Side-chain swaps in a nanobody designed against a rosid AP complex sigma subunit

The target, AP complex subunit sigma from rosids: MIHFVLLISRQGKVRLTKWYSPYSQKERTKVLRELSGVILTRGPKLCNFVEWRGYKVVYKRYASLYFCMCIDQDDNELEVLEIIHHYVEILDRYFGSL

The starting nanobody, numbered sequentially rather than by an antibody scheme: QVQLQESGGGLVQSGGSLRLSCAASRNDDGVFDVGWYRQAPGNQRELVASISIIGRINYVDSVKGRFTISRDIAENTVYLQMNSLNPEDTAVYYCKGAAFPDSRVRAYWGKGTQVTVSS

The predicted pose of the binder on its target:
């Protein structure tokens, strides 16, 4: 299950969130702070997922944005990377009439 | 609010080269899709070149082989290298970008930079 989707910039600014599991406002704020710190400090050669709070957070950078999806430990991170890429292609198509 | 700034325009002789830059305002690194457009007097603004969030590049046929679009992610800047310029390339050149200024995706235009190619 995807618990949430997060878009953050290289500077740590949150650009978009989508919450699929119930999180209080306080929990959302804490998640965003912790996860931004974990993802943005990772080196470029590390794999595209990290264990966090018993979950798996899958991420990929496109241009200046990090696309992140939080999933269960037993979910397939490679399938989620494909979902992230597809999501990015949908965004690209939606604004392709620029 | 996101602001895009074009630079590098000017007057150049036919056969010359110019390099345009499109930069987001200093603290805005959320711009991901960028297109270069141009508008000659009396015409509609037309797409010239684009680079997408996944790095897909497109050119209008009239500039293929002469113009090259590129992105510098570290500088948050998109360039348009224009070679073999001819008078028909004379126009105001605008960059257009897609960005997340808040939780919504929005498109933004720069103010434009004049390119004039003399014969």

The site on the target includes a helix running through Val88, Glu89, Leu91, Asp92 and Phe95, strands bearing Leu7, Arg15, Tyr62, Leu65 and Phe67, and loop residues such as Lys13 and Leu98. Every structure and binding effect here is predicted from modelled interfaces, not measured. Each round alters the working design, meaning the best so far.

Round 1 makes the swap A98E in the binder's CDR3, where alanine rests against the target's Phe95. Is that good or bad for binding? Bad, by prediction, and the swap is dropped. The variant has no reliable modelled pose, so its contacts are unknown. A charged side chain plausibly fits poorly beside that aromatic ring.

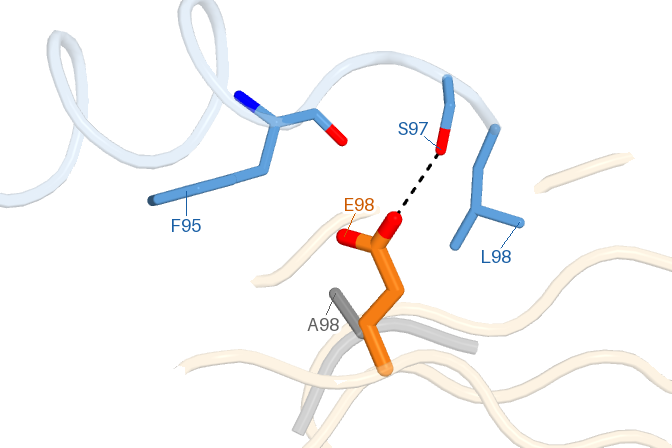
A98E near the target's Phe95 and Leu98, with the old side chain gray, the new one orange and target residues blue. These views use one predicted model apiece and draw its polar contacts as dashes; the text counts only contacts that most of the models share.

Round 2 tries V105P, at another CDR3 residue touching the target's Phe95. Is the binder likely to be stickier? Yes, it is predicted to be, and Pro105 enters the working design. Proline keeps the Phe95 contact. The binder's Asp33 gains a hydrogen bond to the backbone of target Gly96, while its Ile73 loses one to Arg10. Proline's ring may steady the loop while still offering a nonpolar surface.

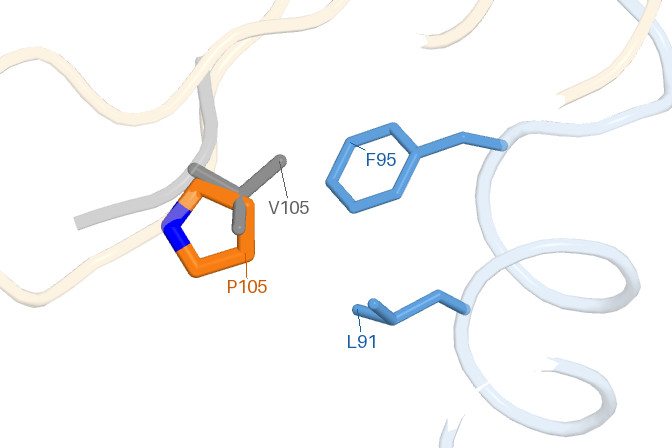
V105P with the target's Leu91 and Phe95.

In round 3, S52R replaces a CDR2 serine that only grazes the target's Asp92. How is the effect best described? As neutral: predicted binding is about the same, so serine stays. Arginine forms a salt bridge and a backbone hydrogen bond with Asp92 and touches target Gly96, but the binder's Ile54 loses contact with Tyr62. The gains and the loss may cancel.

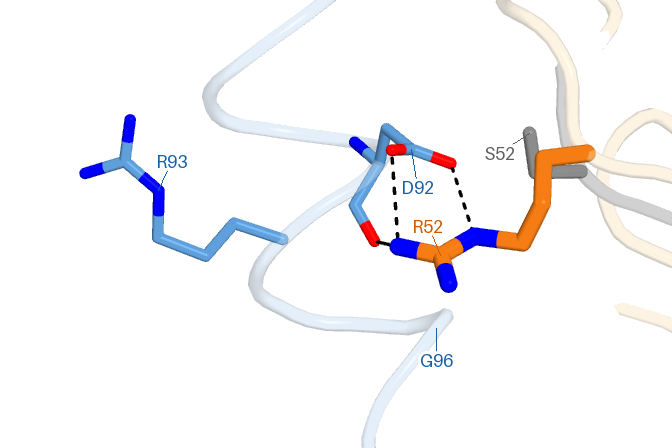
S52R with the target's Asp92, Arg93 and Gly96.

Round 4 pairs I53L with F100Q. The binder's Ile53, in CDR2, lies against target Tyr62, Phe67, Val88 and Asp92, while its Phe100, in CDR3, meets Leu7, Arg15, Leu65 and Leu91. Is the pair neutral? No, it is predicted to be detrimental and is set aside. Leu53 keeps most of the old contacts, whereas Gln100 touches only Arg15. Losing the ring's contact with three leucines is the likelier cause, though the swaps are not tested separately.

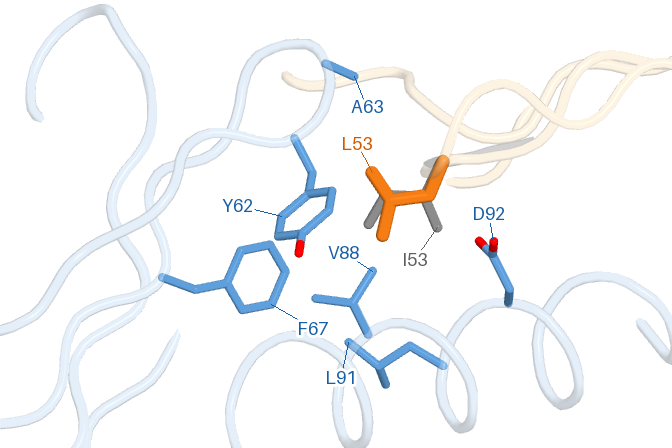
I53L with the target's Tyr62, Phe67, Val88 and Asp92.

Round 5 combines I54L and P101V. The binder's Ile54, in CDR2, touches only target Tyr62, and its Pro101, in CDR3, makes no lasting contact. What's the likely effect? A large predicted gain, and both swaps join the working design. Leu54 reaches the target's Val88, Glu89 and Asp92 as well as Tyr62, while Val101 just brushes Arg15. Leucine branches farther from the backbone, which may help it span strand and helix. Replacing proline could also reshape CDR3, where Phe100 now meets target Leu16, so neither swap gets sole credit.

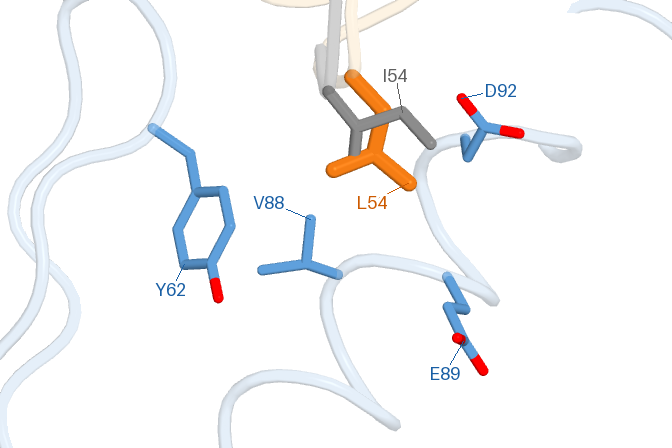
I54L with the target's Tyr62, Val88, Glu89 and Asp92.

Round 6 brings N27M and R106K. The binder's Asn27, in CDR1, has a backbone hydrogen bond with target Lys13, and its Arg106, in CDR3, has no consistent partner. Good or bad for binding? Bad, in the prediction, and neither is kept. Met27 only skims the target's Gln11, and Lys106 finds no partner either. The lost hydrogen bond may matter, but the binder's Asp28 and Asp29 both gain salt bridges, so the contacts do not clearly explain the decline.

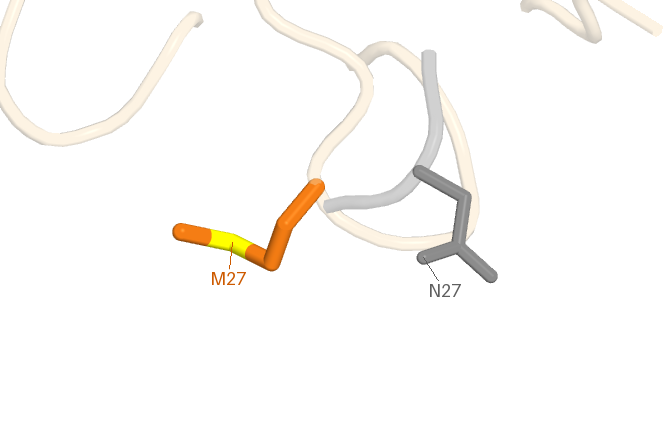
N27M with the old binder laid onto the new pose and no target residue close enough to draw.

Round 7 tests F32K with L54V. The binder's Phe32, in CDR1, sits against target Leu65 and Leu91, and its Leu54 spans Tyr62, Val88, Glu89 and Asp92. Is the result likely to be stickier? No, it is predicted to be far less sticky, and the pair is discarded. No trustworthy pose emerges. Lysine would put a charge among leucines, and valine would shorten the reach toward the helix, so either or both could be responsible.

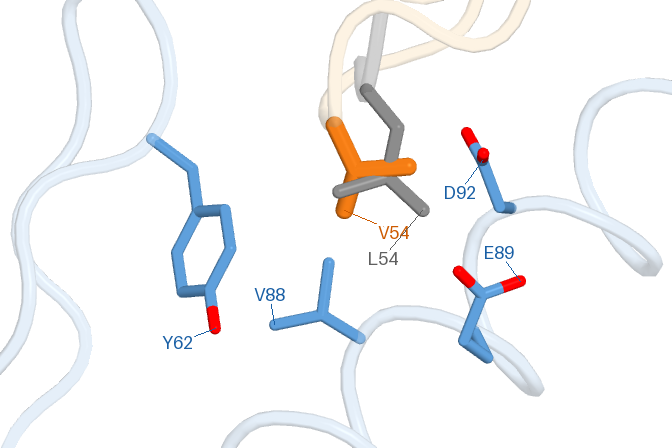
L54V with the target's Tyr62, Val88, Glu89 and Asp92.

Round 8 makes D29Y and A107E. The binder's Asp29, in CDR1, hydrogen-bonds with target Ser9, Arg10, Gln11 and Arg15, and its Ala107, in CDR3, touches target Leu98. How does binding fare? It is predicted to be roughly unaltered, and the working design stands. The pose shifts, with Tyr29 leaning on the target's Arg15 and Glu107 on Phe95. The new arrangement may compensate for the lost hydrogen bonds, which suggests that Asp29's network is not indispensable.

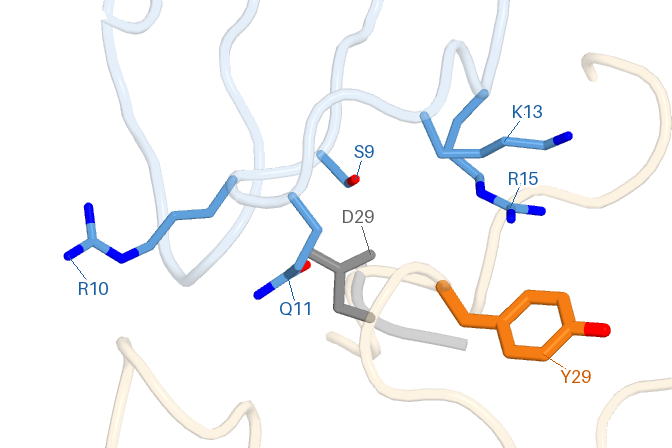
D29Y with the target's Ser9, Arg10, Gln11, Lys13 and Arg15.

Round 9 couples D28E with K96A. The binder's Asp28, in CDR1, is in faint contact with target Arg15. Its Lys96, in CDR3, lies along target Leu98 and hydrogen-bonds to that residue's backbone. Is this a neutral change? No, the prediction is detrimental, so both are left behind. Glu28 forms salt bridges with the target's Lys13 and Arg15, but Ala96 scarcely reaches Leu98, and the binder's Phe100 loses its backbone bond to Arg15. Those losses may outweigh the new charge pairs.

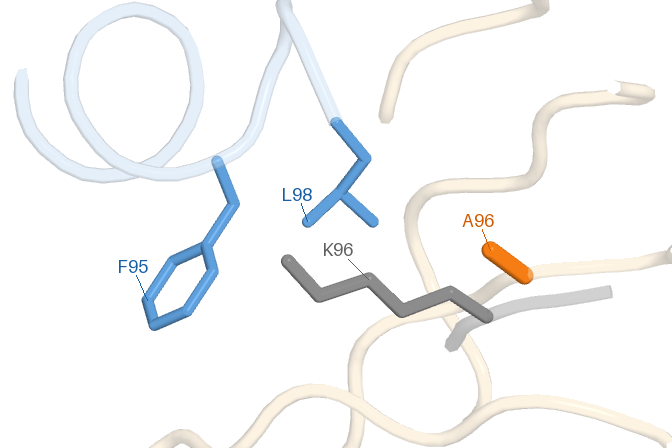
K96A with the target's Phe95 and Leu98.

In round 10, D33E lengthens a CDR1 side chain that touches the target's Phe95. What's the likely effect? No real change in predicted binding, so aspartate remains. Glutamate keeps the Phe95 contact and brings its negative charge near target Asp92, while the binder's Ala98 picks up contact with Phe95. A little extra packing may offset a little repulsion.

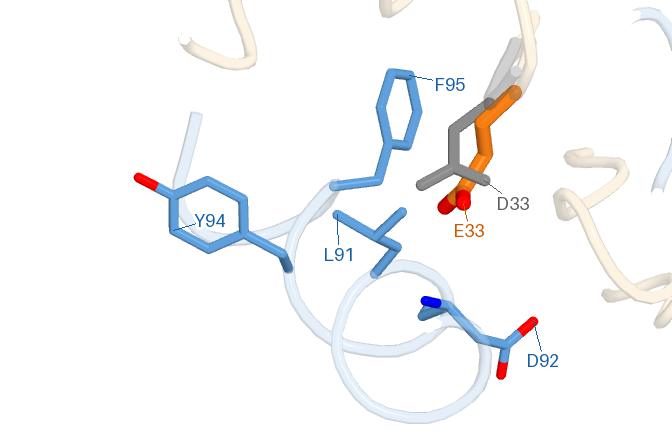
D33E with the target's Leu91, Asp92, Tyr94 and Phe95.

Round 11 tries A99T, at a CDR3 alanine with no regular contact on the target. Good or bad for binding? Good, by a large predicted margin, and Thr99 is carried into the working design. Threonine settles against the target's Arg15. In CDR1, Asp28 gains a salt bridge with target Lys13 and a backbone hydrogen bond with Arg15, and Asp29 meets target Ser64, although the binder's Ile53 loses touch with Val88. The slightly larger side chain may fill a gap and help seat CDR1.

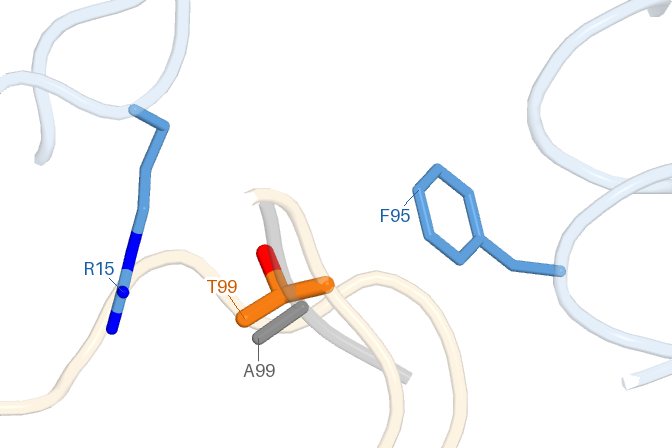
A99T with the target's Arg15 and Phe95.

Round 12 introduces I53F and P105L. The binder's Ile53 now contacts target Tyr62, Leu65, Phe67 and Asp92, and its Pro105 rests on Tyr94 and Phe95. Is the binder likely to grow stickier? No, it is expected to be much less sticky, and neither swap survives. Phe53 trades the target's Leu65 for Ala63 and Val88, and Leu105 adds Leu98, but CDR1 loses contacts with target Arg15, Leu91 and Gly96. Extra bulk may unseat that loop, or CDR3 may miss proline's rigidity.

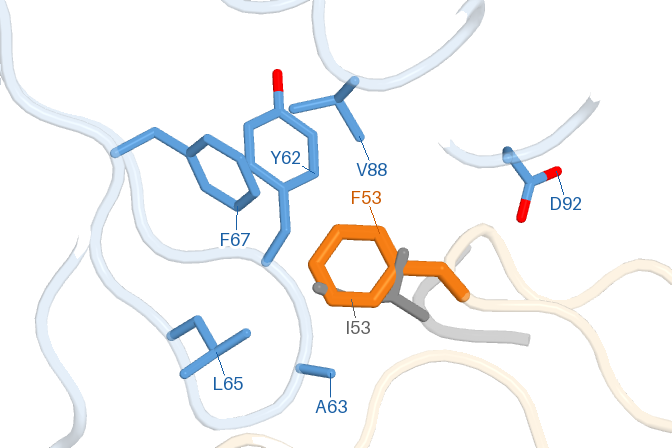
I53F with the target's Tyr62, Ala63, Leu65, Phe67, Val88 and Asp92.

Round 13 joins L54R to A98G. The binder's Leu54 covers target Tyr62, Val88, Glu89 and Asp92, and its Ala98 touches Phe95. How would one describe the effect? Strongly unfavourable: predicted binding suffers greatly, and the pair is rejected. Arg54 gains a salt bridge with the target's Glu89 but loses Asp92, and Gly98 hardly meets Phe95. Arginine may fit less snugly than leucine, and glycine both removes a methyl group and may loosen the loop. Their shares of the loss are unknown.

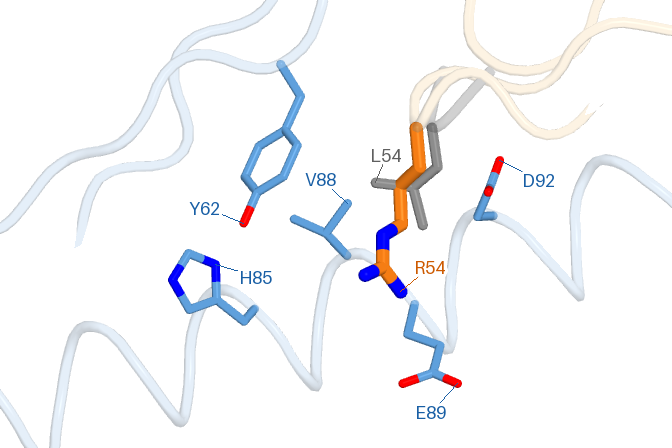
L54R with the target's Tyr62, His85, Val88, Glu89 and Asp92.

Round 14 makes F100D alone. The binder's Phe100 nestles among target Leu7, Arg15, Leu16, Leu91 and Phe95, with a backbone hydrogen bond to Arg15. Is the swap neutral? No, it is predicted to be severely detrimental, so phenylalanine stays. The variant yields no dependable pose. Although Arg15 offers a positive charge, the surroundings are mostly hydrophobic and probably need a large nonpolar group, in keeping with the earlier glutamine variant.

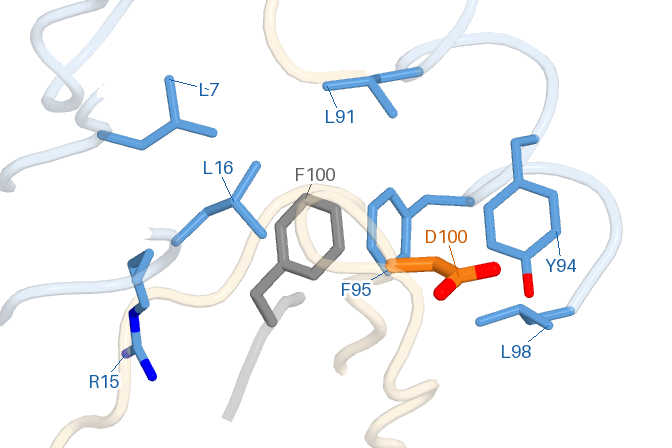
F100D laid onto the earlier design's pose, with the target's Leu7, Arg15, Leu16, Leu91 and Phe95.

Round 15 changes CDR1 with N27S and D29T. The binder's Asn27 lightly touches target Gln11 and Lys13, while its Asp29 hydrogen-bonds with Ser9, Arg10, Gln11 and Arg15 and contacts Ser64. What's the likely effect? A loss in predicted binding, and both swaps are dropped. Ser27 merely grazes the target's Gln11, and Thr29 holds only Gln11 and Arg15. The binder's Asp28 and Gly30 lose bonds too. The loop's polar network seems to thin without the compensating shift seen in round 8.

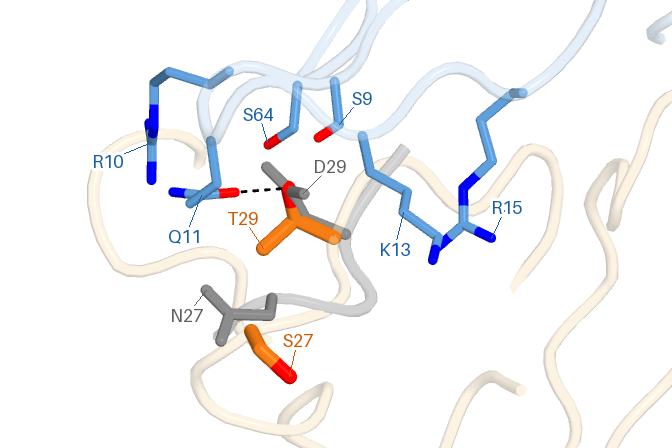
D29T and N27S with the target's Ser9, Arg10, Gln11, Lys13, Arg15 and Ser64.

Round 16 tests L54H by itself, replacing the binder leucine that lies across target Tyr62, Val88, Glu89 and Asp92. Good or bad for binding? Very bad, by prediction, and leucine is retained. Histidine keeps Tyr62 and makes a backbone hydrogen bond with Asp92, but no longer packs against the helix. Its flat, polar ring probably cannot fill the space as leucine does.

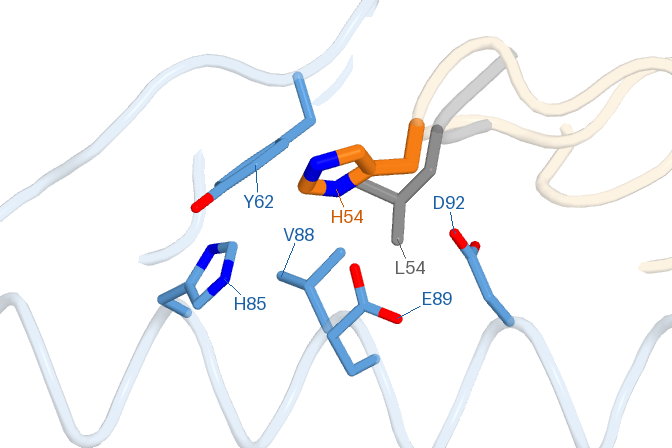
L54H with the target's Tyr62, His85, Val88, Glu89 and Asp92.

The best design overall carries I54L, A99T, P101V and V105P. It is predicted to bind far better than the start, and its interface is modelled with confidence.

Its sequence: QVQLQESGGGLVQSGGSLRLSCAASRNDDGVFDVGWYRQAPGNQRELVASISILGRINYVDSVKGRFTISRDIAENTVYLQMNSLNPEDTAVYYCKGATFVDSRPRAYWGKGTQVTVSS

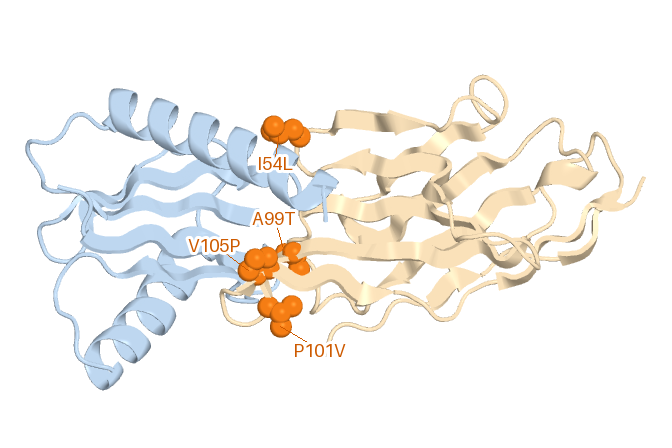
The whole final complex, with the target pale blue, the binder pale orange and side chains that differ from the start as orange spheres.

So what does this target want from a binder? The predictions favor a well-fitted hydrophobic core. That means phenylalanine at binder position 100, among the target's leucines and Phe95, and leucine at 54, reaching from target Tyr62 to the helix. The binder's Phe32 and Ile53 complete this core, though both are altered only in paired swaps. Around the target's Phe95, the predictions favor compact nonpolar residues, alanine at binder position 98 and proline at 105. Threonine at 99 suits the target's Arg15, while the value of the binder's Val101 is unresolved.

At the rim, the modelled interface uses the binder's Asp28 and Asp29 against the target's Ser9 to Arg15 stretch, Arg56 against target Asp92, and Lys96 against the backbone of target Leu98. The predictions argue against acids at binder positions 98 and 100, histidine at 54 and, less certainly, other polar or bulkier replacements in the core. They also caution against trading packing for charge pairs, since several variants gain salt bridges with no gain in predicted binding.